# Side-chain changes at the interface of a nanobody with a bacterial nitroreductase

The starting design was a 121-residue nanobody that lay against its target, a bacterial nitroreductase, using all three complementarity-determining regions (CDRs) and part of its framework. All structures and binding outcomes described here were computed, not measured.

Target sequence: MKVSDAIKNRHSVRAFLNNPVSTELIKELLKQSSRCPSGGNLQPWKIYVINEDSMKDFLKFQSKWSEPETPAYDIYPRDLKEPYKSFSKKVGEQMYGSLGIAREDKEARWKQVFKNYEFFGAPAALFCFVDRQMGPPQWSDLGMFLQTFMLLAQEHGLDTCAQEIWSMKQESVSKFLNVDDNQMIFCGMAIGYKDQEAPINQFRTERQNIEDWCKII

Starting nanobody sequence: QVQLQESGGGLVQAGGSLRLSCTYSGQTYLIISFGWFRQAPGKERETVATIYWYDDKTQYADAVKGRFTISRDNAKDTVYLEMNSLKPEDTAVYYCASEEIEDYYLIKINWGQGTQVTVSS

Modelled complex:
């Protein structure tokens, strides 16, 4: 598979088949992903994988969690401005439109959002943590690592969904994984085989024309 | 614009009680939960209590369990934190926050400005 093909094929998948995912395959793809660059070669990613029995244990642990959660960071700016507000509205309309969920059906939309916490039915997942001393450049390095993994997954017919919403659950996730309090949760990621028949997997997000974000000097 | 406004803070003796109020106003699409958070000087902000909007399920930090109660009054658009058996360790700025979904799927947290609670020994 060419890199350009992997880029075209990769999208955030929100319905997965139950087909088992090989833990050894995930480990191999993570190992290869470590070739992504990082500033000063700091390699700031801390990766925790759940699969098979540990996925079942995690979901059970989540369902029993009774302590409050402290969000690790604000996923979106408080007062999101144009053009970003319009971009978000359009993708949301496309996603819920694919499911036939009307704007007025707030309960159905709420239930769809909370499928994130079940990894959209994926049998495997990872969590990415970072030491709390790290800042925005290291967070960018995490993005490069995770994108490298998502592209490599395409070579093996694996699909993914990166999930910043897990940063809203840092206490329970850190407790389950026995993570030191000097690490901050950055995100989760569902890993599995796409349900190609699911309507939510049928749309692709749009991209701006290059002239809107790139200026040749 | 959604706004959260806290009130009811102040100075109280150890063993005393206070009730904090958080009124909200403005437009929001969907509320997931309200929470009370606190931050003591030189310490990180921590979650104290959460109430989920659809089922009124509540969660409490171990340090306040049995002493604090979160509740809401939909007629007044208000969330409360009833604090009993207060200890000097409860001294902090208390913040109300809401976890919300906008029409699209954007999850965001709105924060109040905070109210000071001081518990003297």
């Amino acid at each position: 598979m060419k890199v350009s093909d992997a880029i075209k094929n990769r999208h955030s998948v929100r319905a997965f088949l139950n087909n088992p995912v090989s833990t050894e395959l995930i480990k191999e793809l993570l190992k290869q992903s470590s070739r992504c660059p990082s500033g000063g070669n700091l390699q700031p990613w801390k990766i925790y994988v759940i699969n098979e029995d540990s996925m079942k244990d995690f979901l059970k642990f989540q369902s029993k969690w009774s302590e409050p959660e402290t969000p690790a960071y604000d996923i979106y700016p408080r007062d999101l401005k144009e053009p970003y507000k319009s971009f978000s509205k359009k993708v949301g309309e496309q996603m819920y439109g694919s499911l036939g969920i009307a704007r007025e059906d707030k309960e159905a939309r709420w239930k769809q959002v909370f499928k994130n916490y079940e990894f959209f039915g994926a049998p495997a997942a990872l969590f990415c943590f970072v030491d709390r001393q790290m800042g925005p450049p290291q967070w960018s390095d995490l993005g490069m690592f995770l994108q490298t993994f998502m592209l490599l997954a395409q070579e093996h017919g694996l699909d993914t969904c990166a999930q910043e919403i897990w940063s809203m659950k840092q206490e329970s996730v850190s407790k389950f994984l026995n993570v030191d309090d000097n690490q901050m949760i950055f995100c989760g990621m569902a890993i599995g085989y796409k349900d190609q028949e699911a309507p939510i997997n049928q749309f692709r997000t749009e991209r701006q024309n290059i002239e809107d974000w790139c200026k040749i000097i | 614009q959604v706004q959260l406004q806290e009130s009811g803070g102040g100075l109280v003796q150890a063993g005393g009680s206070l009730r904090l109020s958080c009124t909200y106003s403005g437009q929001t699409y969907l509320i997931i939960s309200f929470g009370w958070f606190r931050q003591a000087p030189g310490k990180e902000r921590e979650t104290v209590a959460t109430i989920y909007w659809y089922d009124d399920k509540t969660q409490y930090a171990d340090a306040v369990k049995g002493r604090f109660t979160i509740s809401r009054d939909n007629a007044k658009d208000t969330v409360y934190l009833e604090m009993n058996s207060l200890k000097p360790e409860d001294t902090a700025v208390y913040y109300c926050a809401s976890e919300e979904i906008e029409d699209y799927y954007l999850i965001k947290i709105n924060w109040g400005q905070g109210t000071q609670v001081t518990v003297s020994s």

Residues are numbered sequentially along each chain, without an antibody numbering scheme. CDR1 rested on target Lys106 and Trp110, while binder Thr47 and Gln59 hydrogen-bonded to the target loop spanning Glu67 to Thr70. CDR3 spread from the helix bearing target Gly92 to a nonpolar patch around target Met168.

## 1. p.Tyr105Asp

In CDR3, Tyr105 had lain against target Val91, Gly92 and Met95. With aspartate, predicted affinity increased, and the change was kept. Asp105 only grazed target Tyr76, but binder Asp103 gained hydrogen bonds to target Ser88 and the Lys89 backbone. Removing the ring may have let the loop settle more favorably.

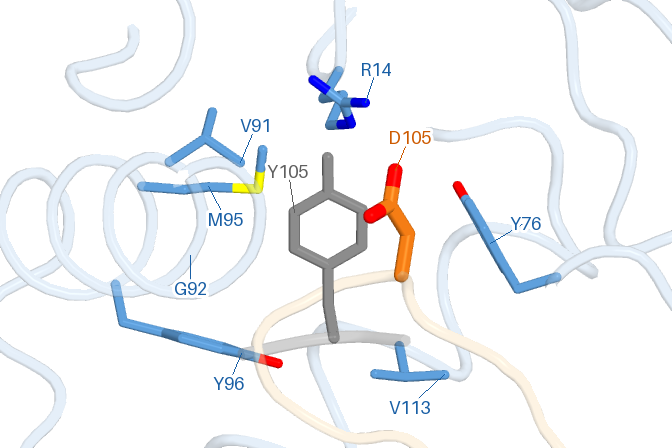
The p.Tyr105Asp change near target Tyr76, Val91 and Met95, with the old side chain gray, the new one orange and target residues blue. Here and below, any dashes link polar atoms that lie close in one sampled model; some don't hold up in repeat predictions, and the text doesn't count them.

## 2. p.Lys57Ile/p.Asp105Ile

Lys57 in CDR2 had hydrogen-bonded to the backbone of target Ser63 and Trp65, and Asp105 had brushed target Tyr76. The variant scored far below the best design so far and was discarded. It could not be placed reliably on the target, so lost hydrogen bonding was only a possible cause.

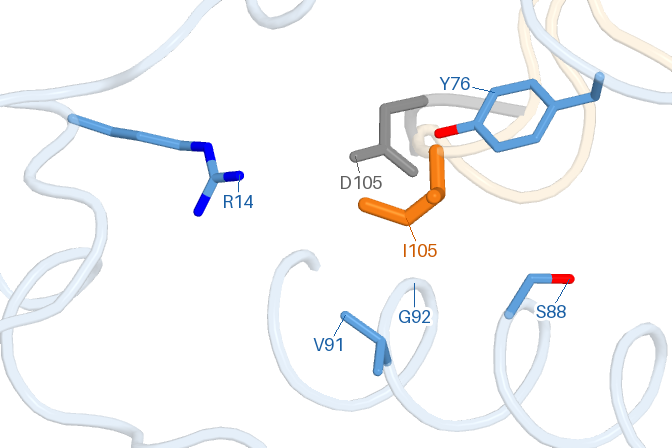
The p.Asp105Ile change near target Arg14 and Tyr76.

## 3. p.Ile31Thr/p.Tyr104Phe/p.Leu106Tyr

Ile31 in CDR1 had skimmed target Trp110. In CDR3, Tyr104 had contacted target Arg14, Met95, Tyr96 and Gln112, and Leu106 had met target Tyr76 and Leu80. Predicted affinity was much lower, and the changes were dropped. Although Tyr106 hydrogen-bonded to the backbone of target Pro77 and Arg78, binder Tyr52 and Asp103 lost hydrogen bonds, perhaps outweighing that gain.

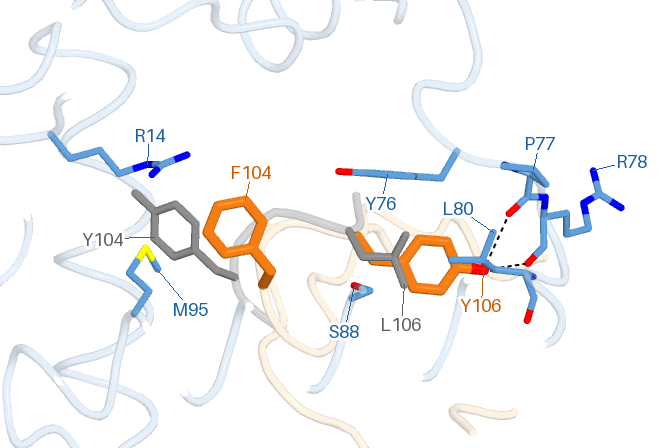
The p.Tyr104Phe/p.Leu106Tyr changes with target Arg14, Pro77, Arg78 and Met95.

## 4. p.Ile32Leu/p.Ile101Leu/p.Asp103Glu

Ile32 in CDR1 had lightly touched target Trp110 and Val113. In CDR3, Ile101 had rested on target Val113, and Asp103 had bonded to target Ser88 and Lys89. Predicted affinity was essentially unchanged, and the variant was not adopted. Leu32 engaged target Trp110, Val113 and Phe114, and Glu103 formed a salt bridge with target Arg103, but lost packing by binder Tyr104 and Ile107 may have offset this.

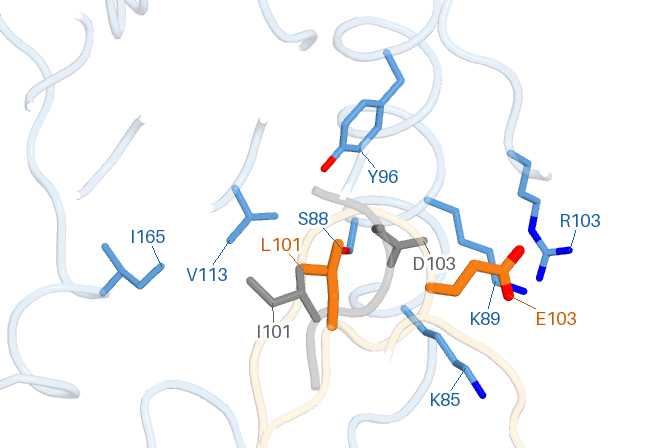
The p.Ile101Leu/p.Asp103Glu changes with target Ser88, Arg103 and Val113.

## 5. p.Glu99Ala/p.Ile107Leu

Both CDR3 residues had contacted target Met168, with Ile107 also reaching target Ile165. The pair was predicted to improve binding and was carried forward. Ala99 scarcely reached target Met168, while Leu107 lay against it and target Ile75. Removing a charge beside this nonpolar patch may have helped, although neither change was tested alone.

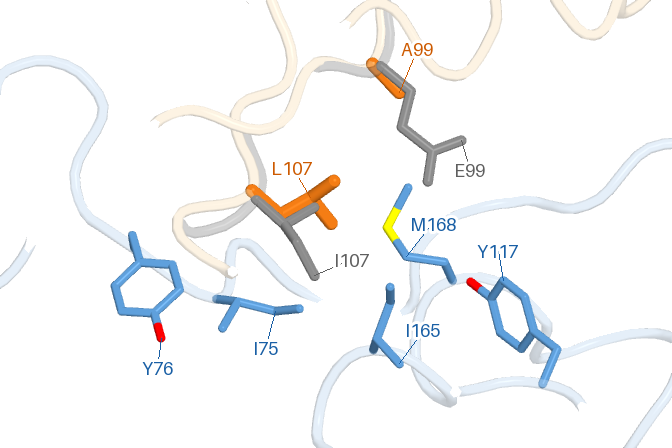
The p.Glu99Ala/p.Ile107Leu changes beside target Ile75, Ile165 and Met168.

## 6. p.Tyr52Ser/p.Asp103Glu

Tyr52 in CDR2 had grazed target Glu69 and Lys169, while Asp103 had hydrogen-bonded to target Ser88 and Lys89. This variant was far inferior by the score and was set aside. Ser52 made no lasting contact, and Glu103 traded those bonds for a salt bridge with target Arg103. Because Glu103 had been tolerated in variant 4, albeit alongside other changes, losing the tyrosine seemed the likelier cause.

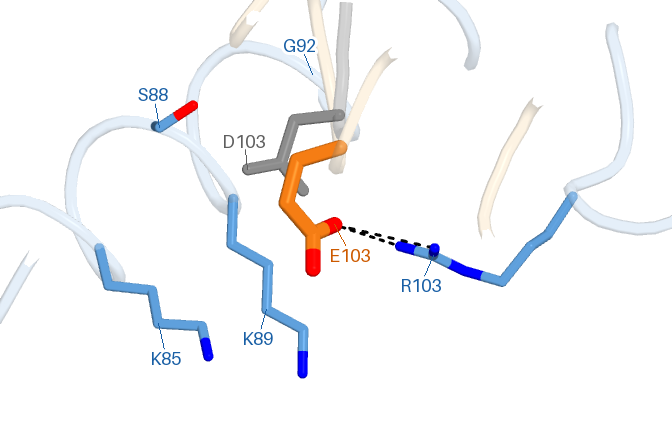
The p.Asp103Glu change among target Ser88, Lys89 and Arg103.

## 7. p.Glu102Phe/p.Asn110Ile

In CDR3, Glu102 had formed a salt bridge with target Lys85, and Asn110 had brushed target Arg78. Predicted affinity decreased, and neither change was kept. Neither new residue held a stable contact, suggesting that a charge pair had been exchanged for unused hydrophobic surface.

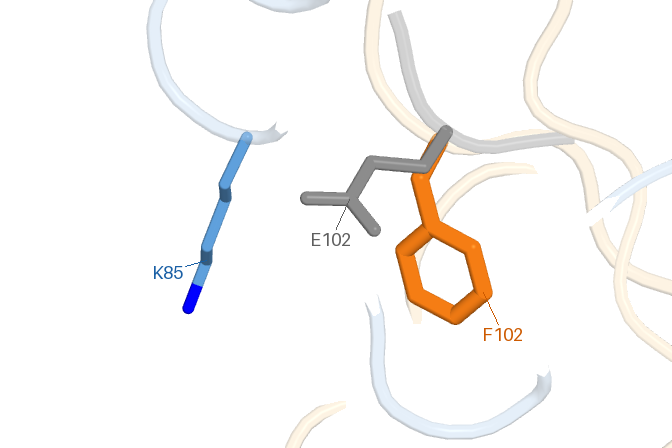
The p.Glu102Phe change with target Lys85.

## 8. p.Thr50Phe/p.Asn110Lys

Thr50 in CDR2 and Asn110 in CDR3 had made marginal contact with target Pro68 and Arg78, respectively. The pair was predicted to impair binding severely and was rejected. No dependable binding mode emerged, leaving crowding by phenylalanine and repulsion between lysine and target Arg78 as conjectures.

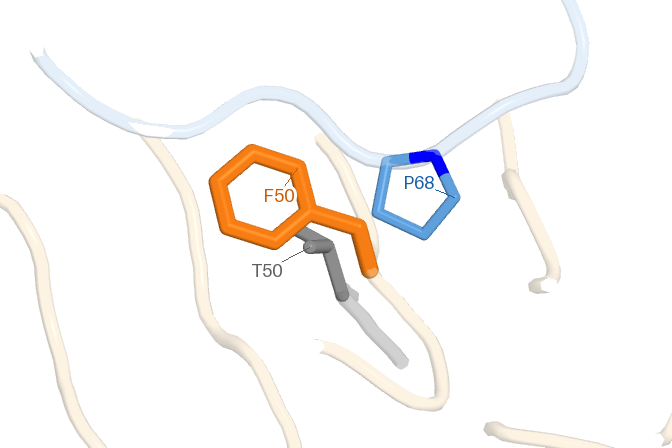
The p.Thr50Phe change beside target Pro68.

## 9. p.Tyr29Ser/p.Ile32Leu

In CDR1, Tyr29 had only skimmed target Lys106, as Ile32 had target Trp110 and Val113. The variant scored about level with the best design so far, which was retained. Ser29 remained peripheral, and Leu32 settled against target Val113 and Phe114 without evident net benefit.

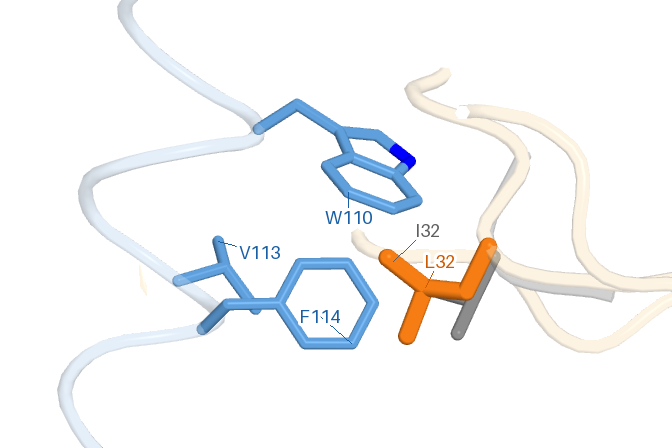
The p.Ile32Leu change near target Trp110, Val113 and Phe114.

## 10. p.Ile31Phe/p.Tyr54Asp/p.Leu107Pro

Ile31 had grazed target Trp110, Tyr54 in CDR2 had contacted target Glu107 and Trp110, and Leu107 had met target Ile75 and Met168. Predicted affinity was higher, and all three changes were kept. Phe31 still grazed target Trp110, and Asp54 remained against it. Pro107 added target Ile165, while binder Tyr29 engaged target Arg103 and Lys106. Proline restricts the backbone and may have held CDR3 in a suitable shape, but its contribution was not isolated.

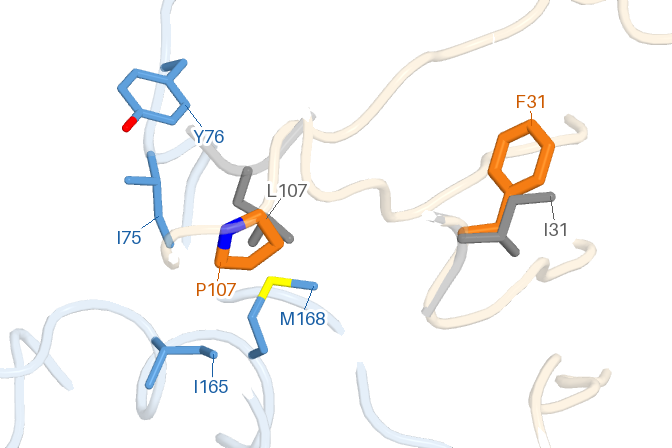
The p.Ile31Phe/p.Leu107Pro changes, shown with target Ile75, Ile165 and Met168.

## 11. p.Pro107Asp/p.Ile109Met

Pro107 had covered target Ile75, Ile165 and Met168, and its CDR3 neighbor Ile109 had touched target Pro71 and Met168. Predicted affinity decreased sharply, and the variant was discarded. Its placement was too uncertain to assign contacts, although burying a carboxylate in this nonpolar patch would probably be costly.

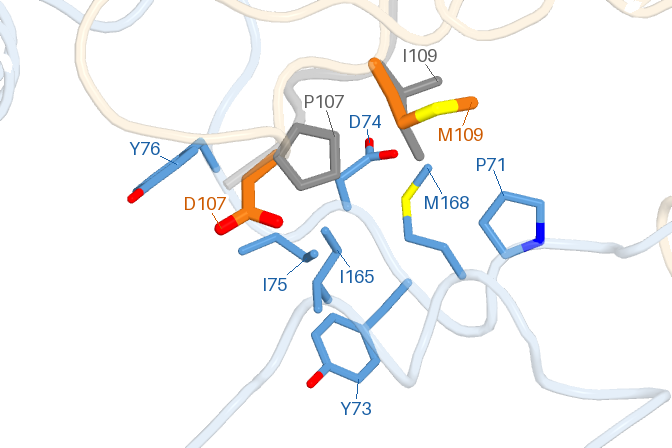
The p.Pro107Asp/p.Ile109Met changes with target Pro71, Ile75 and Met168.

## 12. p.Tyr52Asn/p.Pro107Leu

Tyr52 had lightly touched target Lys169, while Pro107 had occupied the nonpolar patch. The variant scored far below the best design so far and was dropped. Asn52 had no persistent contact, Leu107 missed target Ile165, and binder Tyr29 lost its recently gained contacts. This fitted a structural role for the proline, for Tyr52 or for both.

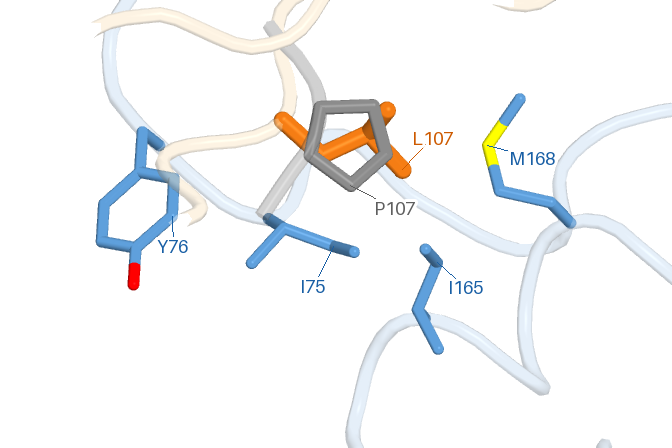
The p.Pro107Leu change beside target Ile75, Ile165 and Met168.

## 13. p.Lys108Gln

Lys108 in CDR3 had hydrogen-bonded to the backbone of target Arg78. With this change alone, predicted affinity was much lower, so lysine stayed. Gln108 merely brushed target Arg78 and Asp79, and binder Leu106 lost contact with target Glu164. New salt bridges from binder Glu102 and Asp103 to target Lys85 did not compensate, suggesting that lysine anchored this part of the loop.

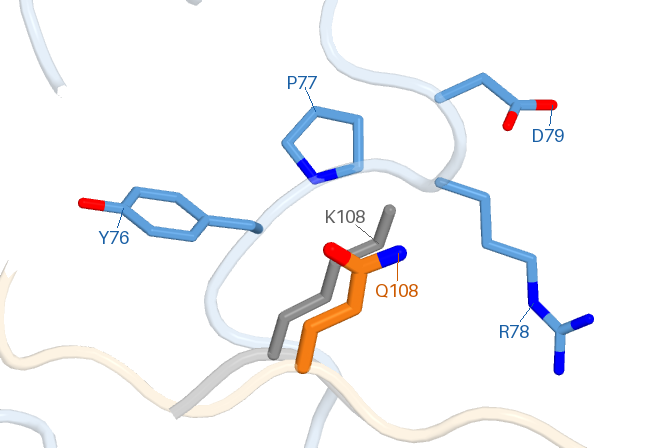
The p.Lys108Gln change near target Arg78 and Asp79.

## 14. p.Tyr104Phe/p.Leu106Tyr/p.Pro107Tyr

Tyr104 had hydrogen-bonded to target Arg14, Leu106 had contacted target Ile75, Tyr76, Glu164 and Ile165, and Pro107 had sat on the nonpolar patch. The combination was far inferior by the score and was not kept. Phe104 lacked the hydroxyl for that bond, and both new tyrosines lost target Ile75. The larger rings may have fitted poorly, despite a hydrogen bond from Tyr106 to the backbone of target Pro77.

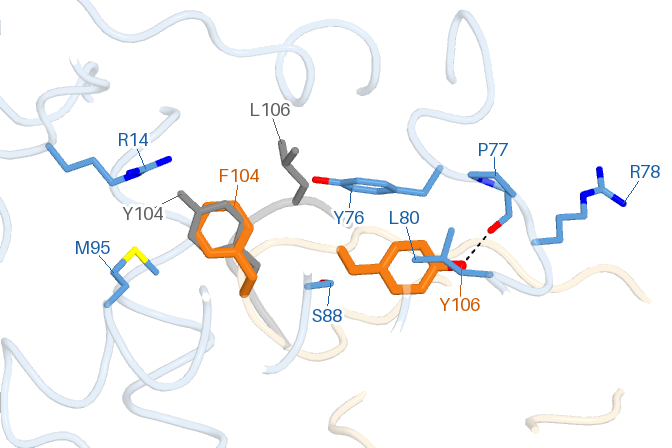
The p.Tyr104Phe/p.Leu106Tyr changes with target Arg14, Tyr76 and Pro77.

## 15. p.Asp54Tyr

Asp54 in CDR2 had rested against target Trp110. Restoring tyrosine left predicted affinity about the same, and aspartate was retained. Tyr54 made the same contact, implying that the gain in variant 10 came from Phe31, Pro107 or both.

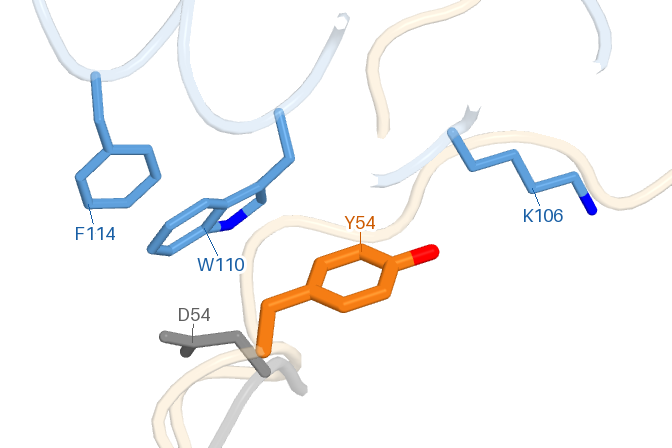
The p.Asp54Tyr change near target Lys106, Trp110 and Phe114.

## The final design and the target's preferences

Variant 10 was the best overall, with predicted affinity far higher than at the start. It carried p.Ile31Phe/p.Tyr54Asp/p.Glu99Ala/p.Tyr105Asp/p.Ile107Pro, and its interface was modelled with confidence.

Final sequence: QVQLQESGGGLVQAGGSLRLSCTYSGQTYLFISFGWFRQAPGKERETVATIYWDDDKTQYADAVKGRFTISRDNAKDTVYLEMNSLKPEDTAVYYCASAEIEDYDLPKINWGQGTQVTVSS

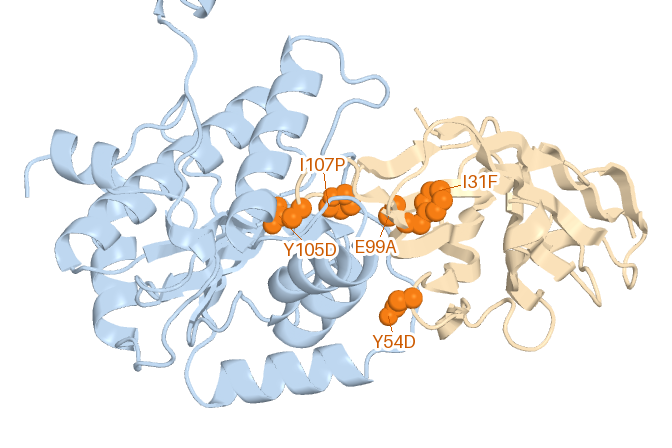
The final complex, with the target pale blue, the binder pale orange and side chains that differ from the start as orange spheres.

The predictions favored an interface centered on CDR3, with nonpolar, nonaromatic side chains (Leu106, Pro107 and Ile109) covering target Pro71, Ile75, Ile165 and Met168. Polar groups flanked this core. Binder Tyr104 hydrogen-bonded to target Arg14, Asp105 ultimately paired with target Arg14 and Asn116, and Lys108 held the backbone of target Arg78. Single changes supported aspartate over tyrosine at binder position 105 and lysine over glutamine at 108. Further contacts came from binder Tyr29 and Leu30 around target Lys106, and from binder Thr47 and Gln59 around target Pro68, while binder position 54 accepted aspartate or tyrosine.

On the less direct evidence of combined changes, the predictions favored keeping binder Thr50, Tyr52, Lys57, Glu102 and Asn110. They also favored avoiding phenylalanine at binder position 104, isoleucine at 105, tyrosine at 106, and a negative charge or aromatic ring at 107.